# Shaping a minibinder against an archaeal HicA toxin

The target is a HicA family toxin from an archaeal type II toxin-antitoxin system. The site considered here spans several strands, the neighboring loops and part of a helix.

Target sequence: MMKLPVISGKEMAKFLAGLGFMQIGQRGSHVIFLKEIAGRRCKPVVPLHSELAPGTLLSIIKQAGMTRKEFMELYYKR

Starting binder sequence: DIQELKDILRELKEDVAFGPDDDDKEFIRAMIDDVFQYVEEAEGASPRERRRLLREARRAKRELVRLYREYKRRLRQ

Predicted starting complex, target first:
């Protein structure tokens, strides 16, 4: 099993914003983003928990239109 | 108790899947998955960690129930 970073929902939300995702809504502790990539709408929903479960993080990555590898390259890139 | 919660979450997820595609559907689906992740993690945890994870699951479930009721009310309009 590949090891993902342990990050908060706020950190993930900030990361997505830095990739050009726009926050388009919020319901309680969850926020939804939008980015159109080649005519496809990617709408990741991010829970603002202090720590994201690995399965939740993987789901957000997929909703954002990325592979795990792409996410790790972008996340750890300076 | 855990198995009952998982069964309820599975039924809710199936119900939401039949609803219209919109942002509220995405929120509810994500909240269901969030509770499900806590519950699944608790199944494999030590007694101490299981208690913590189930507390988180119950908190997430309360938020889910509140928003699910609003979602269903909107669909009935």
């Amino acid at each position: 099993m590949m090891k993902l970073p342990v990050i908060s929902g706020k950190e993930m939300a900030k990361f997505l914003a830095g990739l050009g995702f726009m926050q388009i809504g919020q319901r309680g502790s969850h926020v939804i983003f939008l980015k159109e990539i080649a005519g496809r709408r990617c709408k990741p929903v991010v829970p603002l928990h202090s720590e994201l479960a690995p399965g939740t993080l993987l789901s957000i990555i997929k909703q954002a239109g990325m592979t795990r590898k792409e996410f790790m390259e972008l996340y750890y890139k300076r | 108790d855990i198995q009952e919660l998982k069964d309820i979450l599975r039924e809710l997820k199936e119900d939401v899947a039949f609803g219209p595609d919109d942002d509220d559907k995405e929120f509810i689906r994500a909240m269901i998955d969030d509770v499900f992740q806590y519950v699944e993690e608790a199944e494999g945890a030590s007694p101490r960690e299981r208690r913590r994870l189930l507390r988180e699951a119950r908190r997430a479930k309360r938020e889910l129930v509140r928003l699910y009721r609003e979602y269903k009310r909107r669909l009935r309009q």

The target's strands present Arg27, His30, Ile32 and Val45, its loops Ser29, Lys43 and His49, and its helix Gly55 and Thr56. The 77-residue minibinder faces them with its second and third helices. All structures and outcomes here are model predictions, with no experiment behind them. Each mutant is compared with its parent, the best design up to that point, and every replacement is in the binder.

## Along the binder's second helix

Q: What does Q37N, in the second helix, do to the starting design?

A: The mutant is far more likely to bind, by the model. Gln37 rests against the target's Gly55. Asn37, shorter by one methylene, keeps that contact and adds a hydrogen bond to target Thr56. Nearby, binder Tyr38 gains contact with target Ala53 and a hydrogen bond to the backbone of Glu51, while binder Glu41 meets target Pro54. The shorter amide seems to seat this whole stretch better. This mutant becomes the parent.

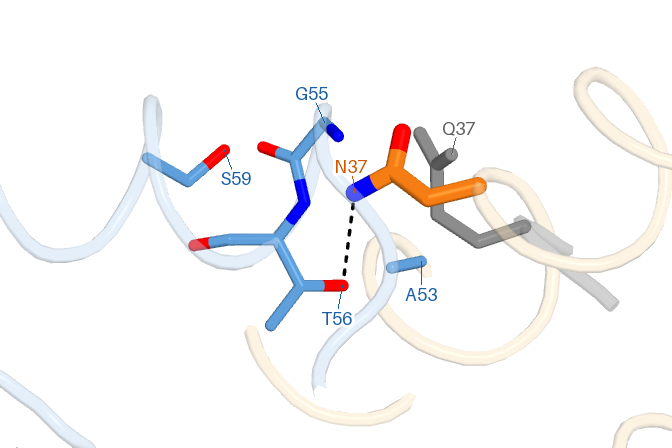
Q37N near target Gly55 and Thr56, with the old side chain in gray, the new one in orange and target residues in blue. Dashes in these pictures mark polar contacts in a single prediction; only those that persist from model to model count as bonds in the text.

Q: How does M31Y, earlier in the same helix, compare?

A: It is inferior by the score. Met31 lies against target His30. Tyrosine does too, and adds hydrogen bonds to His30 and the target backbone at Arg27 and Ser29. However, binder Asp34, Asn37 and Tyr38 lose their packing against target Pro47, Gly55 and His49, respectively. The rigid ring may gain its local bonds at the expense of the fit farther along. Met31 stays.

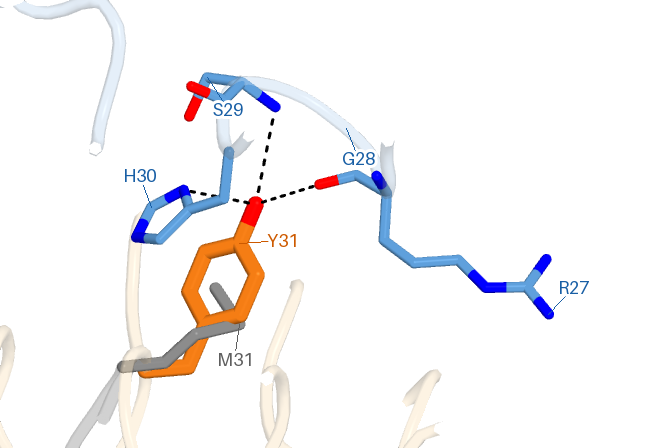
M31Y beside target Arg27, Gly28, Ser29 and His30.

Q: What happens when D23E lengthens an acid near the start of this helix?

A: The score is about the same. Asp23 forms a salt bridge with target Lys43, whereas Glu23 pairs with target Arg27 and leans on Ile32. Binder Glu26 takes over the bridge to Lys43, so the charges appear to trade partners with little net effect. The parent keeps Asp23.

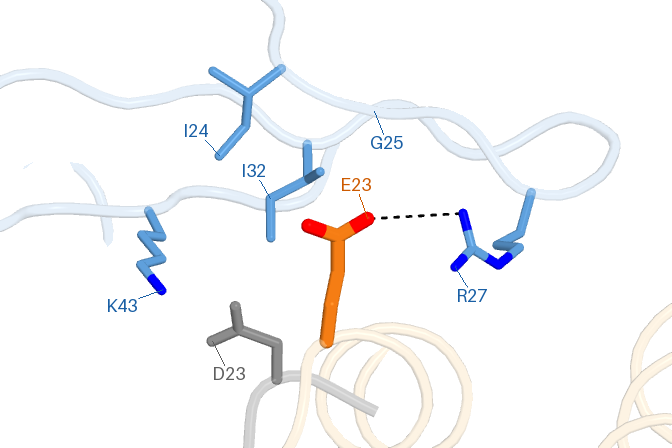
D23E with target Arg27, Ile32 and Lys43.

Q: And if D34R reverses a charge in the middle of the helix?

A: Binding becomes far less likely, by the model. Asp34 sits against target Pro47 and hydrogen-bonds to His49 and Thr56. The mutant cannot be placed reliably on the target, so its contacts are unknown. A long, positive hydrogen-bond donor is probably a poor substitute for a compact acceptor here, and Asp34 is retained.

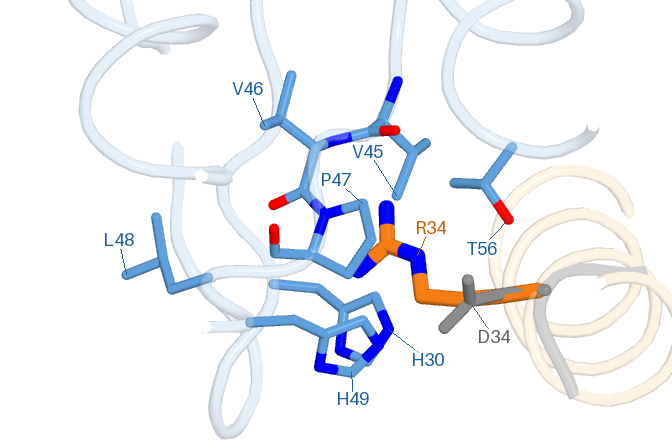
D34R laid onto the parent's pose, near target Pro47, His49 and Thr56.

Q: What comes of combining N37L with R52H in the third helix?

A: By the score, the pair is far inferior. In the parent, Asn37 contacts target Gly55 and hydrogen-bonds to Thr56, and binder Arg52 forms a salt bridge with target Glu51. Leucine's side chain cannot hydrogen-bond, and histidine is shorter than arginine and mostly neutral. Either could matter, but the mutant has no dependable bound structure and the two effects cannot be separated. Neither is kept.

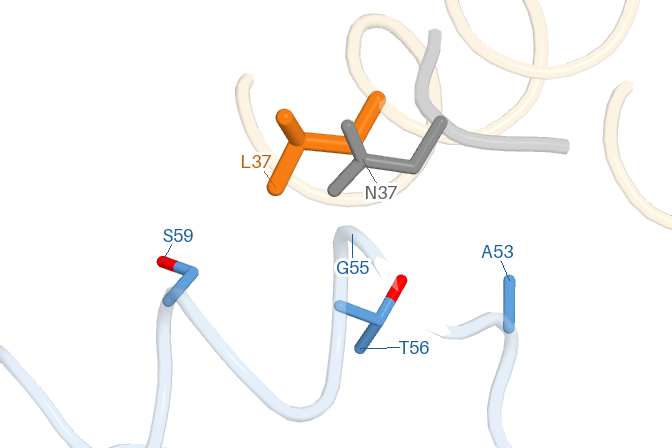
N37L beside target Ala53, Gly55, Thr56 and Ser59.

## The target's strands and neighboring loops

Q: How does the binder fare with D24S in the second helix and R74G in the third?

A: It is far less likely to bind, by the model. The salt bridge from Asp24 to target Arg27 gives way to a hydrogen bond from neutral serine. Binder Arg74 holds a like charge near that same arginine, while Gly74 has no lasting target contact. Any relief from repulsion may be outweighed by the lost bridge, by glycine's tendency to loosen helices, or by both. The parent stands.

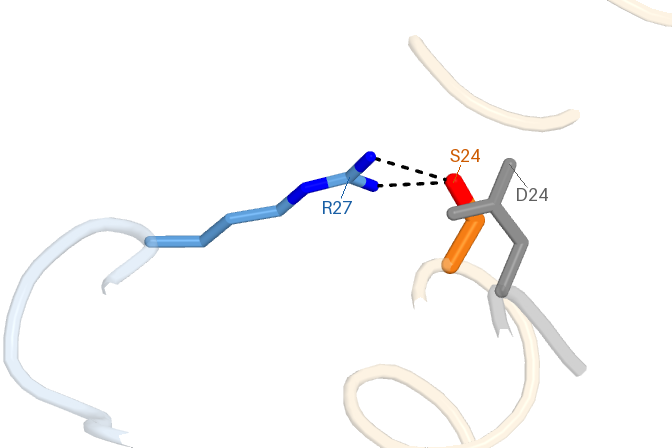
D24S next to target Arg27.

Q: What is the effect of F27D, which exchanges a ring for an acid in the second helix?

A: The result is far inferior by the score. Phe27 covers the target's Arg27, His30, Ile32 and Val45, and with aspartate the model finds no convincing arrangement of the complex. Ile32 and Val45 offer a nonpolar surface, where a small charged group would probably shed water for little in return. Phe27 remains.

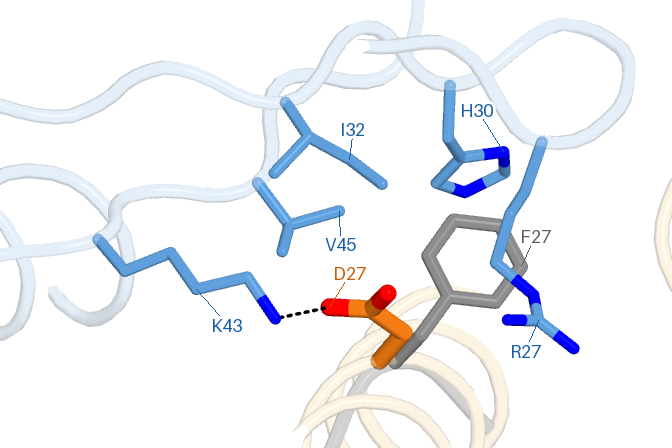
F27D among target Arg27, His30, Ile32 and Val45.

Q: Back in the middle of that helix, what does D34H do?

A: By the model, this mutant is far less likely to bind, and it is set aside. Its placement is too uncertain to show what becomes of Asp34's hydrogen bonds to target His49 and Thr56. Histidine can hydrogen-bond, but like arginine it is bulkier than aspartate and lacks the negative charge. Together, the two mutants suggest that the position suits a small acid.

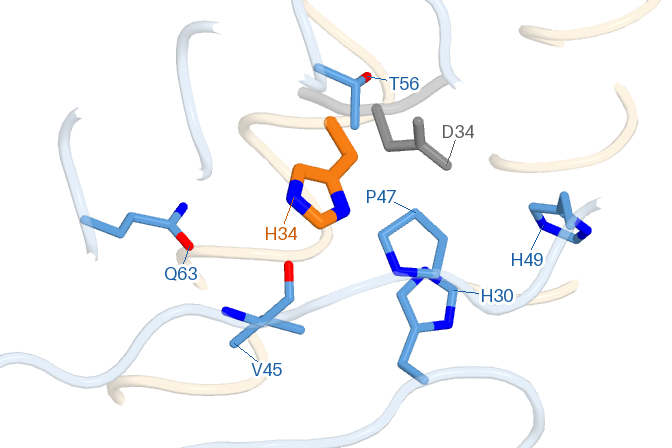
D34H near target Pro47, His49 and Thr56.

Q: Suppose E41R and L67K add positive charge to the second and third helices?

A: The score marks this mutant as far inferior. In the parent, Glu41 touches target Pro54 and binder Leu67 lies along target Arg27. No trustworthy pose emerges for the mutant. A lysine near that arginine could be repelled, but neither replacement is tested alone, so the cause stays open. Both are dropped.

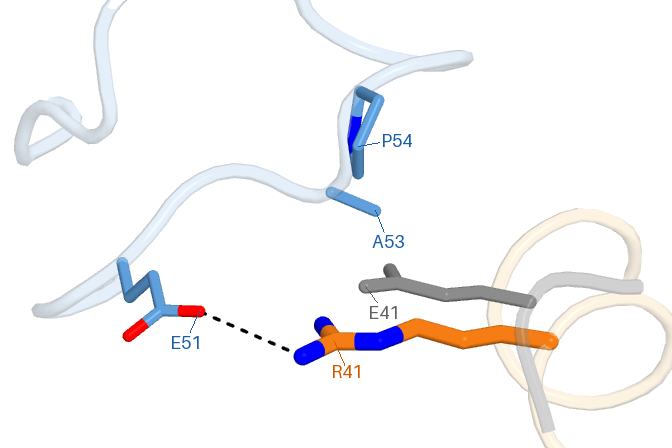
E41R with target Glu51, Ala53 and Pro54.

Q: What about a larger ring in the second helix, F27W?

A: The model makes binding far less likely. Trp27 keeps phenylalanine's target partners, Arg27, His30, Ile32 and Val45, and also reaches Gly25, Gln26 and Val31. These contacts do not explain the drop, though the larger ring may fit awkwardly. Touching more of the target need not improve a design, and the parent keeps Phe27.

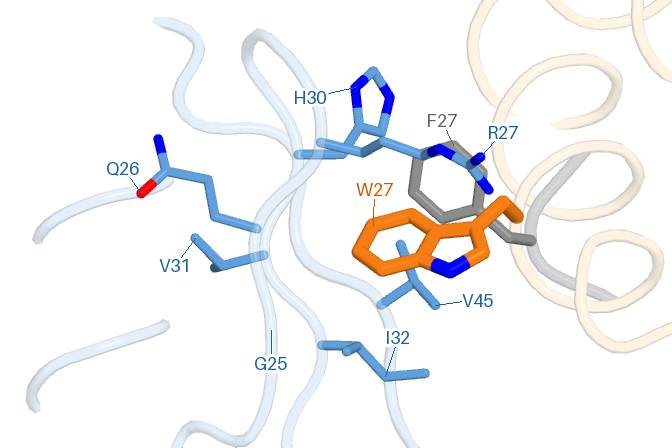
F27W with target Gly25, Gln26, Arg27, His30, Val31, Ile32 and Val45.

Q: Where does Y38E, later in the same helix, leave the design?

A: It leaves it inferior by the score. Tyr38 rests on target His49 and Ala53 and hydrogen-bonds to the backbone of Glu51. Glu38 still touches His49 and forms a hydrogen bond with it, but loses the other partners. Binder Glu41 also comes near the like charge of target Glu51. Tyrosine seems better able to span this loop, and it stays.

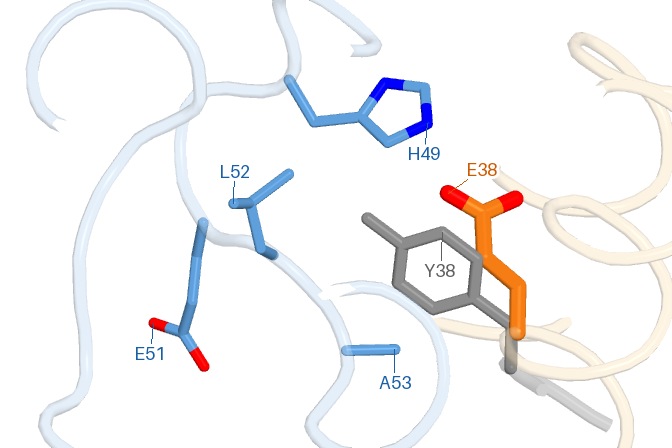
Y38E beside target His49, Glu51, Leu52 and Ala53.

Q: What follows when A30S adds a hydroxyl in the second helix?

A: The design is more likely to bind, by the model. Ala30 sits against target Val45, whereas Ser30 only grazes Val45 and Gln63, and binder Glu41 moves near the negative target Glu51. These changes offer no clear explanation for the gain. A30S joins Q37N in the new parent.

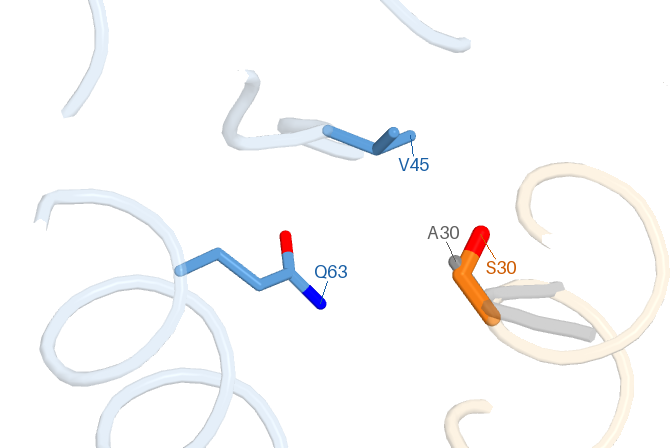
A30S with target Val45 and Gln63.

Q: How does a nonpolar replacement early in that helix, D24L, turn out?

A: It is far inferior by the score. Asp24's salt bridge to target Arg27 disappears, and leucine makes only glancing contact there. Binder Asp23 and Glu26 gain contact with target Ile32, and binder Phe27 with target Gln26, apparently without compensating. This single replacement supports what the mutant containing D24S could only suggest: the negative charge matters. Asp24 is kept.

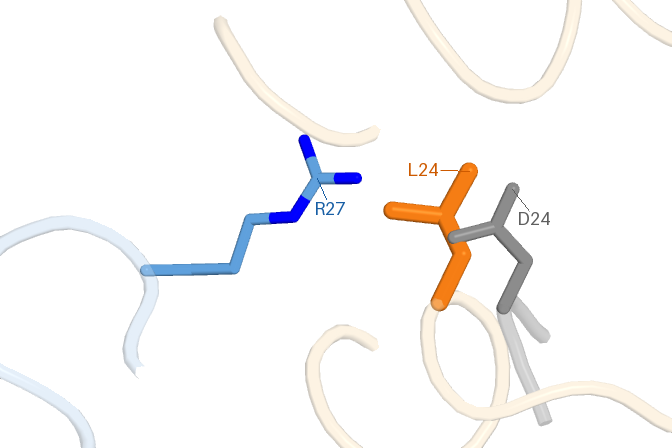
D24L next to target Arg27.

## The rim and center of the interface

Q: What does the charge reversal E56K do in the third helix?

A: The mutant is about as likely to bind as its parent, by the model. Glu56 has no consistent target partner, and Lys56 merely brushes target Ser50, as might be expected at a tolerant rim position. Binder Phe27 gains contact with target Gln26 and Val31, and binder Ser30 with target Val45, to no evident benefit. The parent is unchanged.

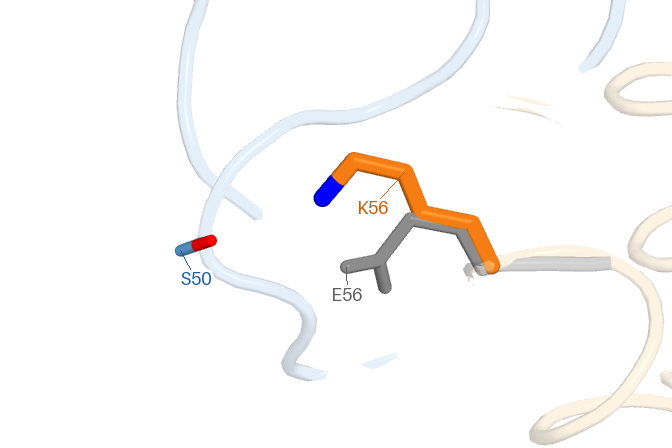
E56K near target Ser50.

Q: And what does M31E do in the second helix?

A: It makes binding far less likely, by the model. Met31 offers target His30 a flexible, nonpolar surface, while the glutamate mutant yields no reliable complex. Burying a charge here may be costly. Since tyrosine also falls short, the position appears to favor a pliable, uncharged side chain, and methionine stays.

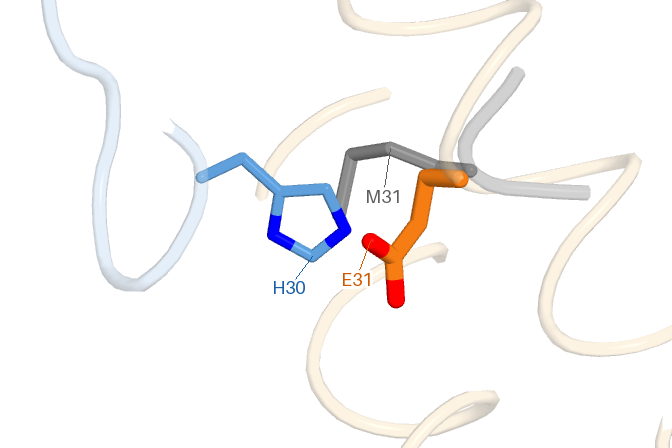
M31E beside target His30.

Q: What if F27V and S30M redistribute bulk along the second helix?

A: The combination is inferior by the score and is not carried forward. Val27 retains target Arg27, Ile32 and Val45 but loses phenylalanine's contact with His30. Met30 reaches target Val45, Pro47, Ser59 and Ile60, where serine only skims the surface. Binder Glu63 loses contact with target Gly28, and binder Arg74 no longer sits near target Arg27. Methionine may fail to make up for the missing ring, or may itself be too large.

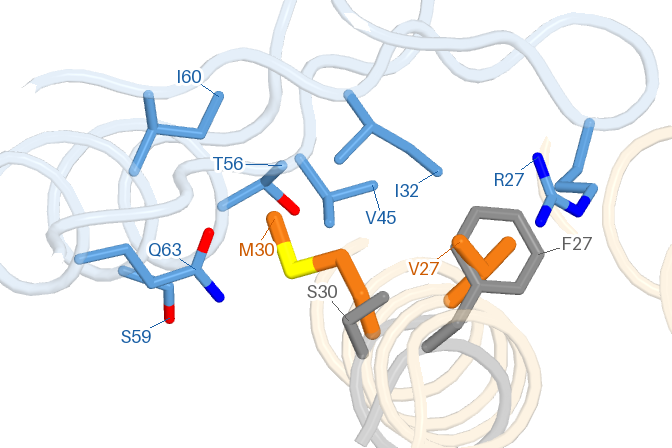
F27V and S30M with target Arg27, Ile32, Val45, Ser59 and Ile60.

Q: How does I28F in the second helix fare together with E56K in the third?

A: This pair is superior by the score, and both replacements are kept. Neither Ile28 nor Glu56 has a steady target partner. Phe28 lightly touches target Arg27, and Lys56 skims target Ser50 and Glu51. Binder Arg74 no longer lies near target Arg27, which may ease repulsion, and binder Glu63 loses contact with target Gly28. Because E56K alone makes little difference to the same parent, the gain probably involves Phe28, alone or with Lys56. Such faint contacts leave the mechanism unclear.

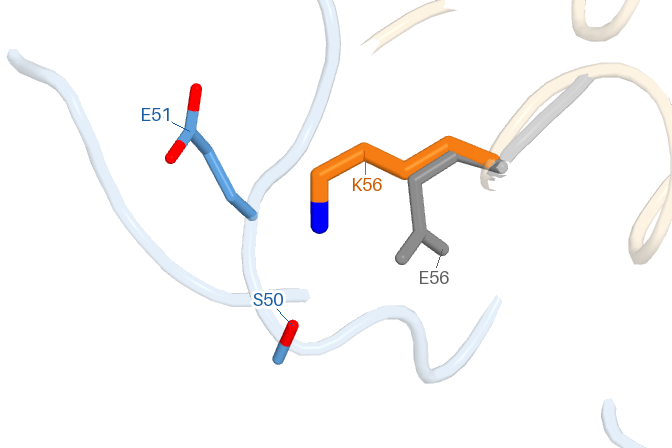
E56K near target Ser50 and Glu51.

## The whole interface

The best design overall carries I28F, A30S, Q37N and E56K. By the model, it is far more likely to bind than the starting design, and its interface is predicted with confidence.

Final binder sequence: DIQELKDILRELKEDVAFGPDDDDKEFFRSMIDDVFNYVEEAEGASPRERRRLLRKARRAKRELVRLYREYKRRLRQ

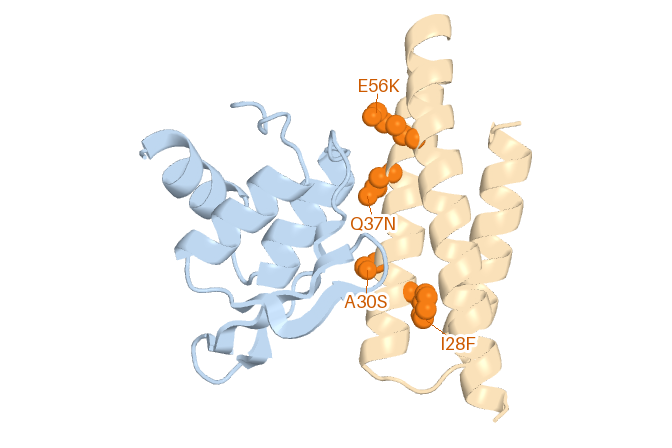
The final complex, with the target in pale blue, the binder in pale orange and the side chains that differ from the start as orange spheres.

The predictions favor a binder whose second helix carries the interface. At one end, they call for an acid at binder position 24 to pair with target Arg27. Next comes a nonpolar center, with Phe27 over the target's Ile32 and Val45 and flexible Met31 against its His30. Short polar side chains follow, with Asp34 hydrogen-bonding to target His49 and Thr56, and Asn37 to Thr56. Binder Tyr38 then spans the adjacent target loop. Serine is preferred to alanine at binder position 30, and Phe28 is favored in the company of Lys56, though neither preference has a clear structural cause.

Binder positions 23 and 56 tolerate the charged alternatives tried. Elsewhere, the predictions argue against removing the acid at 24, putting larger side chains that lack its negative charge in place of Asp34, introducing acids at 27, 31 or 38, and adding aromatic bulk at 27 or 31. On this target, they favor a close match of size and chemistry over simply adding contacts.